Student: What surface does this minibinder cover? Its target is a DUF1905 domain-containing protein from the Terrabacteria group.

The target sequence is: MQLQVQGEIWYWRGPAPFHFVTVPLAESEMIHEIASVVTYGWGMIPAKVTLGATTVTTALWPKDGGYIVPIKKALQDRAGVTVDDVVELTLDIDA

The 65-residue starting binder is: SQELRILRILVDVTIDMLEESADDGSEVAAAMLKRLKKAKRQGDAAAQRKLVKEFKDYIMNNPHQ

Here is the predicted structure of the unmutated complex.
């Protein structure tokens, strides 16, 4: 399944801060539907994320009834984006 | 097996995220990274699963002050 997701890169300022994009509700529901069969990863879903010309393997994380996508710094740097930027991601979920 | 494929992906993603955070100076991330890399080298799937869950819980449930 391939989805287009638009969202702001946000930054969790805790002791081990990470960058994420929140998956909108409609797309989160589509992901939830295919992930309900078997999850070995406590609700985390393996996926490939494409931002700009770069694709990396990652996992979608369950949060607040939806999903969030980790966007590591190296991926942001290659795409010329940073925290607070609104980006468009392609998610490839092979569930 | 699908379960082993999923575990391998989640372990590798977790290592990648921990490496980024450790490179930024997180001592918590560096400690978790060492434990997870050791479990991976030893082929200890139970320890790998436990550490991935620990990382998820650490990040998702609440930041520590």
């Amino acid at each position: 399944m391939q989805l287009q997701v638009q969202g702001e890169i946000w930054y969790w300022r805790g002791p081990a801060p990470f960058h994420f994009v929140t998956v909108p509700l409609a797309e989160s529901e589509m992901i939830h539907e295919i992930a309900s069969v078997v999850t070995y990863g406590w609700g985390m879903i393996p996926a490939k994320v494409t931002l700009g010309a770069t694709t990396v393997t990652t996992a979608l994380w369950p949060k607040d009834g939806g999903y969030i996508v980790p966007i590591k710094k190296a991926l942001q740097d290659r795409a010329g984006v940073t925290v607070d930027d609104v980006v468009e991601l392609t998610l490839d979920i092979d569930a | 097996s699908q379960e082993l494929r999923i575990l391998r992906i989640l372990v590798d993603v977790t290592i990648d995220m921990l490496e980024e955070s450790a490179d930024d100076g997180s001592e918590v991330a560096a400690a978790m990274l060492k434990r997870l890399k050791k479990a991976k080298r030893q082929g200890d799937a139970a320890a790998q699963r436990k550490l991935v869950k620990e990382f998820k819980d650490y990040i998702m449930n609440n930041p520590h002050q």

Tutor: It covers strands and loops bearing exposed aromatic side chains and prolines, with lysines at one edge, mostly using its first and third helices. Every structure and outcome here is a computed prediction, untested by experiment. Each trial is built on, and compared with, the best design so far, the incumbent.

Student: The first trial is H64R, in the binder's tail. What happens?

Tutor: His64 only grazes the target's Pro15. The replacement scores level with the start, which stays the incumbent. Arg64 lies against target Trp12, as does binder Asn62, but binder Met60 and Pro63 leave that ring, so the changes may cancel.

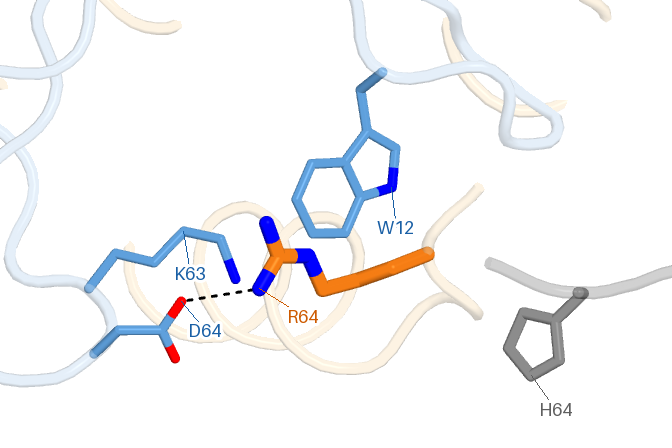
H64R, with the old binder laid onto the new pose, shows the old side chain in gray, the new in orange and target Trp12, Lys63 and Asp64 in blue. Only one of the repeated predictions is pictured each time, with dashes for its possible hydrogen bonds; a bond that most other predictions lack is treated as absent in the text.

Student: What about Q2E with L10F, both in the first helix?

Tutor: Gln2 has no consistent partner, and Leu10 touches target Met44. The pair is superior by the score and becomes the incumbent. The pose shifts, Glu2 hydrogen-bonds to target Tyr40, and Phe10 spreads across target Trp42, Met44, Ile45, Pro46 and Ala59. The ring plausibly fills this hydrophobic patch more fully, though the trial cannot divide the credit.

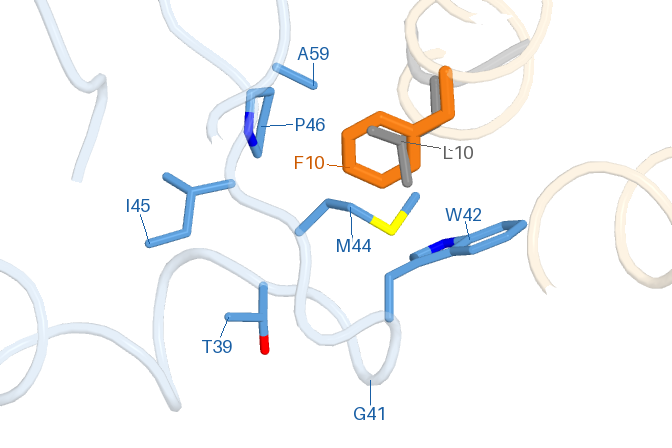
L10F is shown among target Trp42, Met44, Ile45, Pro46 and Ala59.

Student: And D24N, at that helix's far end?

Tutor: Asp24 brushes target Tyr11. The calculation is indifferent, so aspartate stays. Asn24 finds no lasting partner, suggesting that little depends on this charge.

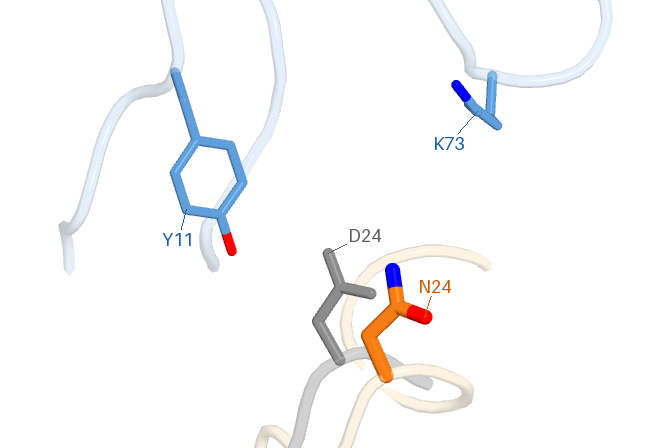
D24N appears with target Tyr11 and Lys73.

Student: E20D shortens an acidic side chain. Does that matter?

Tutor: Glu20 rests against target Phe18, Lys72 and Lys73, and hydrogen-bonds to the Lys73 backbone. The two designs score about alike, and the incumbent stands. Asp20 keeps that bond and the Phe18 contact while binder Asp16 takes up target Lys72, which may compensate for the shorter reach.

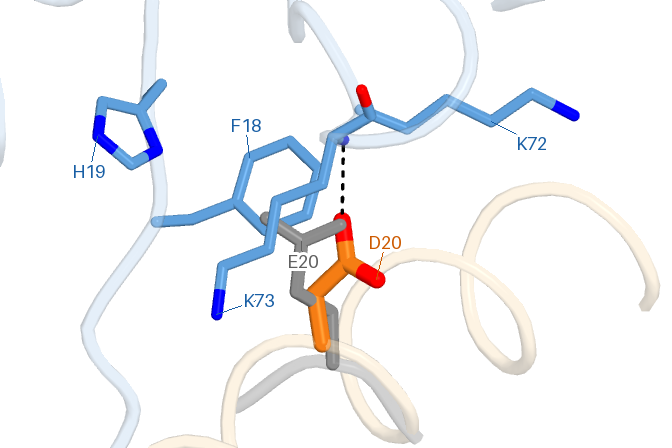
E20D is drawn beside target Phe18, Lys72 and Lys73.

Student: How does E20W compare?

Tutor: It removes the same glutamate from beside those lysines, and the result is a far poorer predicted binder. Trp20 touches target Pro17, His19, Lys72 and Lys73 but lacks the backbone hydrogen bond, and binder Ser21 loses its own to target Pro17. Since aspartate is tolerated, the site probably suits a modest side chain that accepts a hydrogen bond, perhaps helped by negative charge.

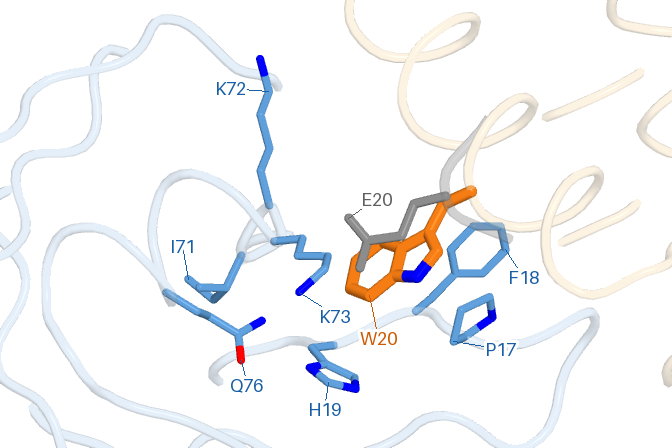
E20W is shown with target Pro17, His19, Lys72 and Lys73.

Student: What does F10V do?

Tutor: Phe10 spans the target patch from Trp42 to Pro46, plus Ala59. Valine scores below it and is dropped. Val10 reaches only target Trp42 and Met44, and the pose shifts. This lone replacement shows that phenylalanine contributes, likely by covering nonpolar surface that valine cannot reach.

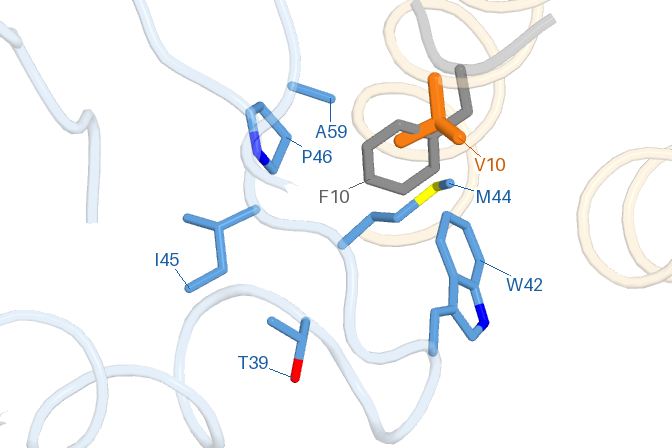
F10V appears with target Trp42, Met44, Ile45, Pro46 and Ala59.

Student: Suppose V13N, in the first helix, comes with R49K, in the third?

Tutor: Val13 sits against target Thr58, and Arg49 against target Trp42. The calculation disfavors the combination. In a shifted pose, Asn13 hydrogen-bonds to target Thr58 and Lys72, while Lys49 touches target Tyr40 and Trp42. The new bonds may not repay the cost of stripping water from an amide, but either replacement could be responsible.

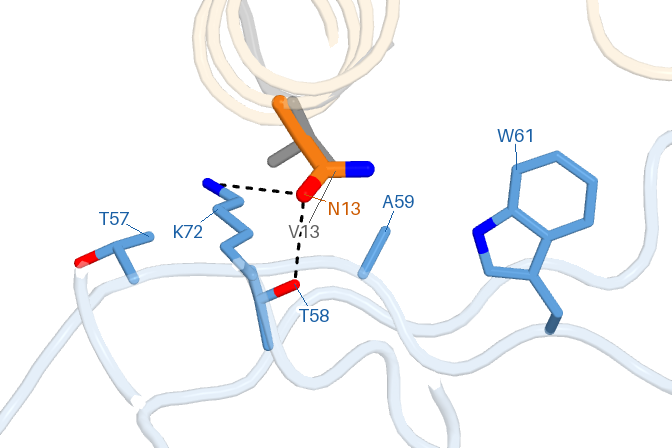
V13N is drawn near target Thr58, Trp61 and Lys72.

Student: What happens when H64R is tried on the present incumbent?

Tutor: Here His64 makes only glancing contact with target Trp12, Lys63 and Asp64. This time arginine scores above histidine, and it is carried forward with Q2E and L10F. Arg64 forms a salt bridge with target Glu8 and lies along target Trp10. The pose adopted in the second trial may bring these partners within reach, so a replacement's worth can depend on its background.

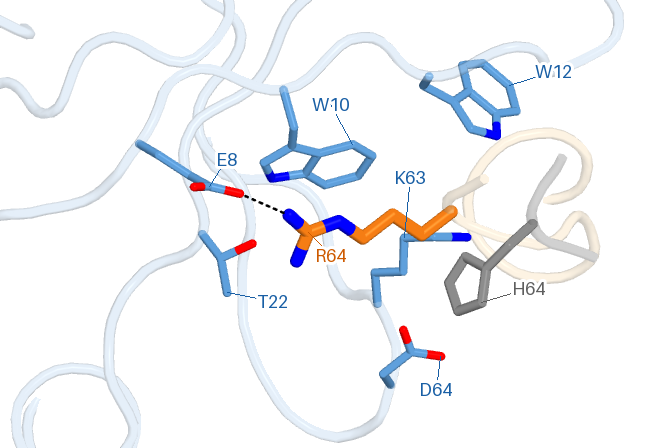
H64R is shown with target Glu8, Trp10 and Trp12.

Student: How does F55L fare in the third helix?

Tutor: Phe55 leans on target Trp61. Predicted affinity is essentially unchanged, and phenylalanine remains. Leu55 meets target Trp61 and Phe18, so a nonpolar side chain without a ring seems sufficient.

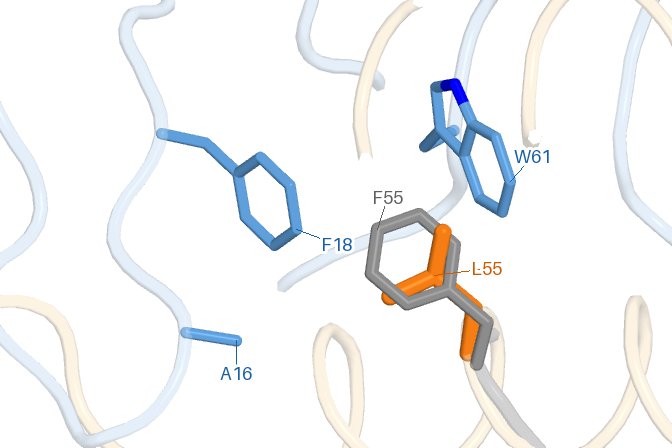
F55L appears beside target Phe18 and Trp61.

Student: And I9E, back in the first helix?

Tutor: Ile9 rests on target Pro46. The replacement is expected to reduce affinity sharply. Glu9 hardly reaches the proline, and neighboring binder Phe10 loses target Ile45. The likely cost is lost nonpolar packing, together with a charge placed beside the hydrophobic patch.

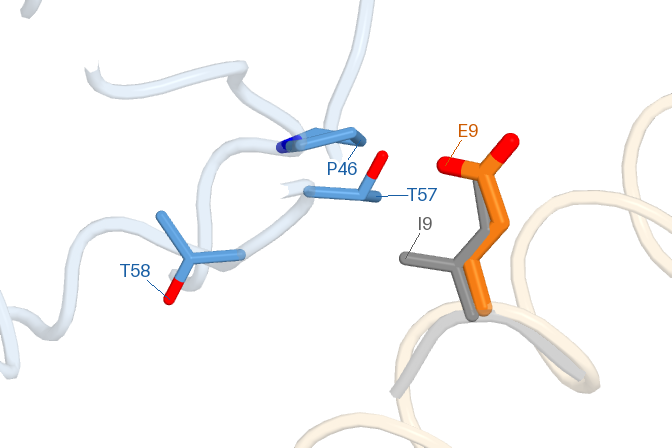
I9E is drawn with target Pro46, Thr57 and Thr58.

Student: D24K reverses a charge. What follows?

Tutor: In this incumbent, Asp24 has a salt bridge with target Lys73. The score hardly moves, and the replacement is not kept. Lys24 merely skims target Tyr11 and His19, while binder Ser21 gains a hydrogen bond to the backbone of target Ala16. Together with D24N, this suggests that the peripheral charge is worth little.

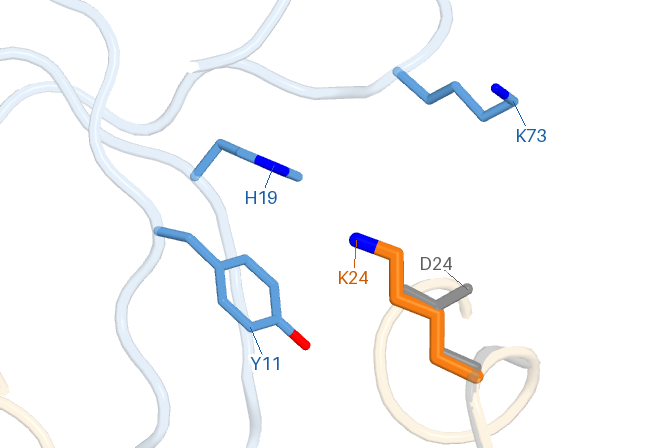
D24K is shown near target Tyr11, His19 and Lys73.

Student: What comes of pairing E3M with K56A?

Tutor: Glu3 touches target Tyr40. Lys56, in the third helix, lies across target Met44, Trp61 and Pro62 and hydrogen-bonds to the backbone of target Trp42. The pair is inferior by the score. Met3 stays on Tyr40 and adds a backbone hydrogen bond, but Ala56 retains only Trp61. Losing lysine's reach is a plausible cause, although this trial does not isolate it.

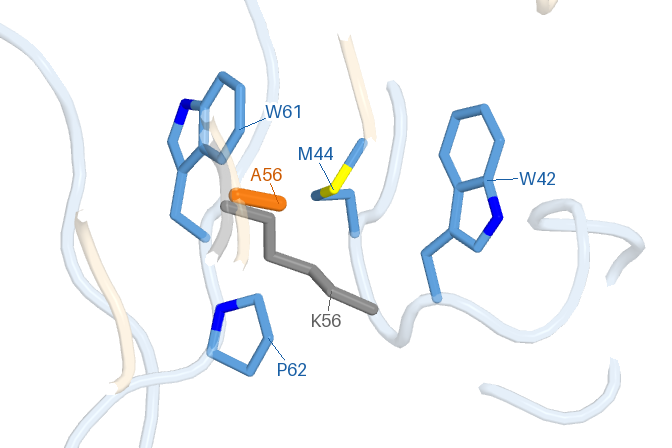
K56A appears with target Trp42, Met44, Trp61 and Pro62.

Student: And F10W together with E20N?

Tutor: Phe10 occupies the patch around target Met44, and Glu20 adjoins target Phe18, Lys72 and Lys73. This design scores far below the incumbent. Yet Trp10 keeps the same partners and Asn20 keeps the backbone hydrogen bond, so their contacts explain little. Binder Lys53 and Lys56 do lose target Trp42 and Pro62, respectively. Crowding by the larger ring, the missing negative charge, or both could be at work.

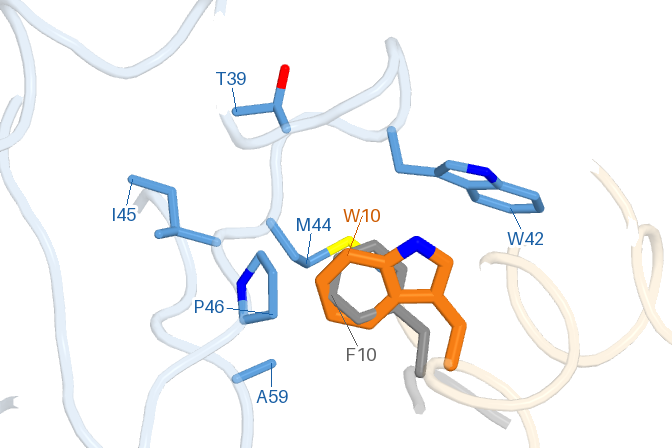
F10W is drawn among target Trp42, Met44, Ile45, Pro46 and Ala59.

Student: What about M60L and N62L, where the third helix meets the tail?

Tutor: Met60 touches target Pro62. Binder Asn62 contacts target Trp12 and Pro15, with a backbone hydrogen bond to target Lys63. The calculation strongly disfavors these replacements. Leu60 moves to Lys63, Leu62 keeps only Trp12, and distant binder Ser21 loses its hold on target Ala16 and Pro17. That suggests a wider disturbance, which cannot be assigned to either leucine alone.

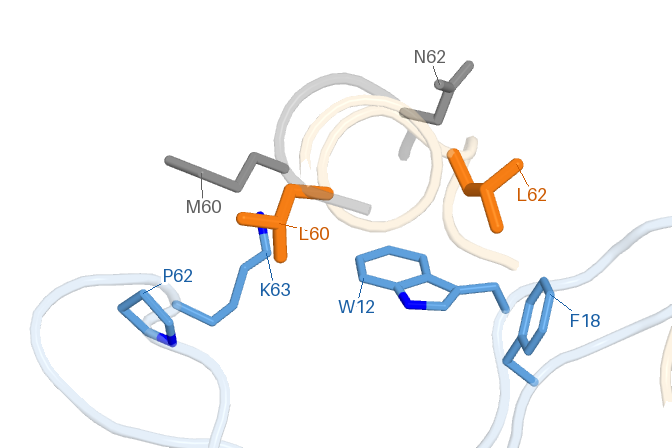
N62L and M60L, with the old binder laid onto the new pose, are shown by target Trp12, Pro62 and Lys63.

Student: How does N62Y do alone?

Tutor: It replaces the same asparagine, next to target Trp12 and Pro15. The result is a better predicted binder and the new incumbent. Tyr62 keeps those partners and the backbone bond to target Lys63, so no new contact accounts for the gain. Perhaps its flat ring fits more snugly against tryptophan and proline.

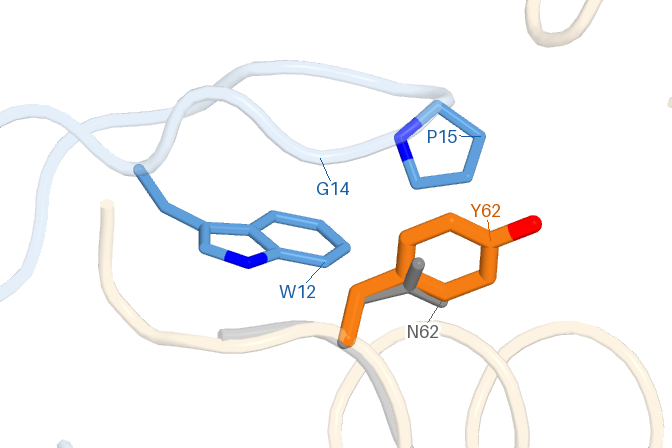
N62Y appears with target Trp12, Gly14 and Pro15.

Student: What does E3M do by itself?

Tutor: Glu3 now has no persistent contact with the target. Methionine scores below it and is discarded, even though Met3 reaches target Tyr40. The contacts do not explain why. The result also cautions against blaming K56A alone for the earlier paired loss.

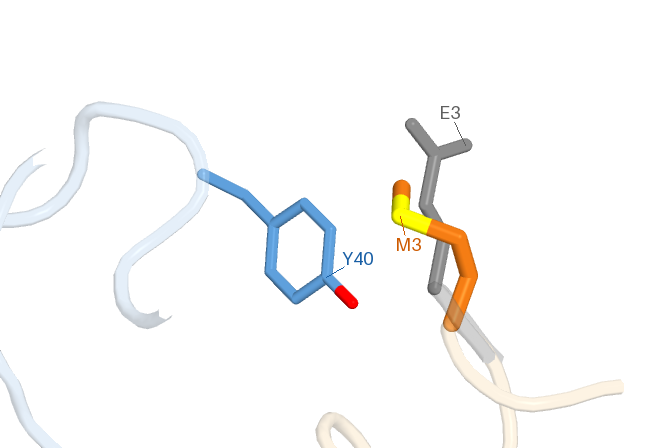
E3M is drawn beside target Tyr40.

Student: F55Y adds a hydroxyl. What is the effect?

Tutor: Phe55 still sits against target Trp61. The outcome is a near tie, leaving the incumbent in place. Tyr55 keeps that contact, as leucine does, so the position apparently accepts various sizable, mostly nonpolar side chains.

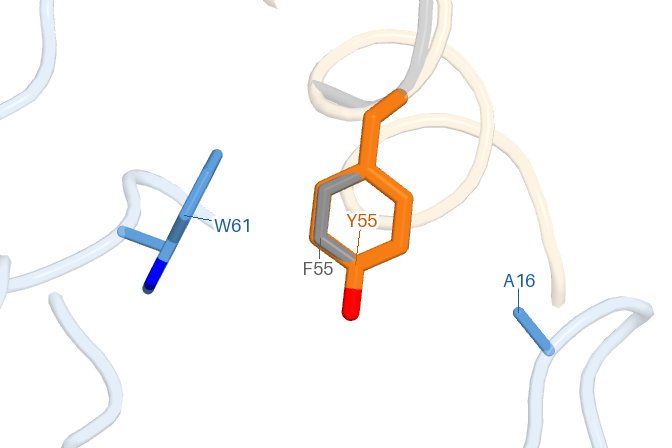
F55Y is shown with target Ala16 and Trp61.

Student: And V13E?

Tutor: Val13 contacts target Thr58. Glutamate is inferior by the score. Glu13 gains a hydrogen bond to Thr58 and a salt bridge with target Lys72, but binder Phe10 loses target Ile45 and binder Lys56 loses target Pro62. As the V13N trial hints, a compact nonpolar side chain may fit here better than a polar one, even one that finds partners.

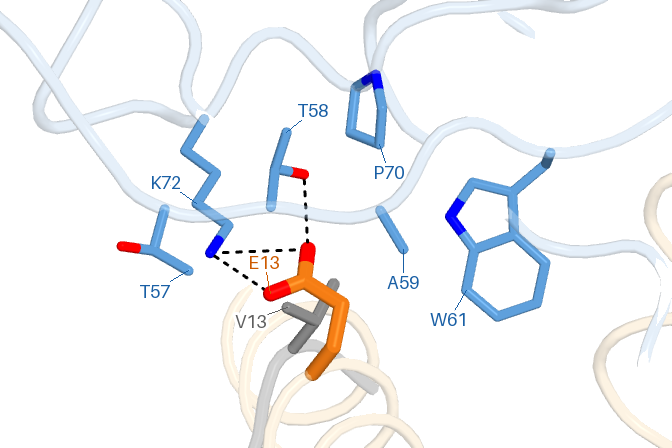
V13E appears near target Thr58, Pro70 and Lys72.

Student: What happens with I6L and M60R?

Tutor: Ile6 touches target Tyr40, and Met60 touches target Pro62. The calculation has no clear preference, so neither replacement is kept. Leu6 extends to target Trp42 and Pro46, whereas Arg60 only grazes target Pro62 and Lys63, and binder Phe10 loses target Ile45. The replacements may offset each other, or both may be neutral.

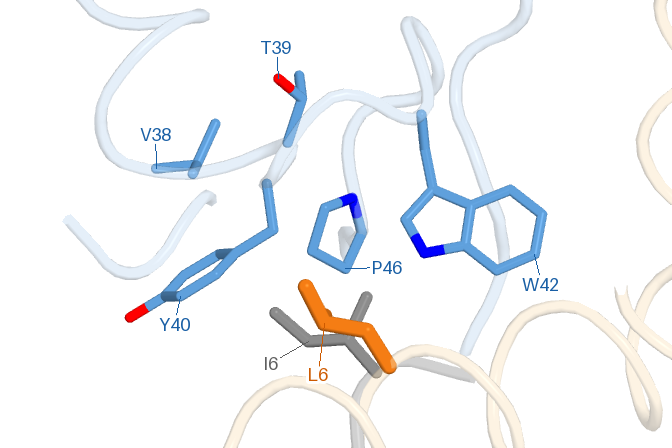
I6L is drawn with target Tyr40, Trp42 and Pro46.

Student: Which design is best overall?

Tutor: The incumbent carrying Q2E, L10F, N62Y and H64R. It scores far above the start, and its interface is predicted with confidence.

Its sequence is: SEELRILRIFVDVTIDMLEESADDGSEVAAAMLKRLKKAKRQGDAAAQRKLVKEFKDYIMNYPRQ

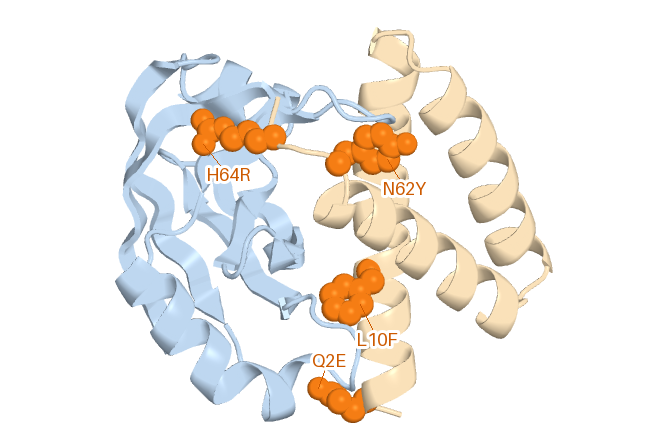
The whole final complex shows the target in pale blue and the binder in pale orange, with the side chains changed by Q2E, L10F, N62Y and H64R as orange spheres.

Student: So what does this target want from a binder?

Tutor: The predictions favor a nonpolar face on the first helix, with Phe10 on the target patch around Met44, Ile9 on target Pro46 and Val13 on target Thr58. At binder position 20 they favor glutamate or aspartate, bonded to the backbone of target Lys73. In the tail they prefer Tyr62 against target Trp12 and Pro15 and, in this pose, Arg64 beside target Glu8 and Trp10.

Binder Met17, Lys56 and Ile59 also cover the surface around target Trp61, and binder Glu2 meets target Tyr40, though no trial isolates their value. Binder position 24 tolerates a change of charge, and position 55 accepts leucine or tyrosine.

The calculations argue against glutamate at binder positions 9 and 13, valine at 10, tryptophan at 20 and methionine at 3. They also disfavor the pairs F10W with E20N, M60L with N62L, V13N with R49K, and E3M with K56A. An added polar bond is no guarantee of higher predicted affinity, and preserving the nonpolar fit appears to matter more.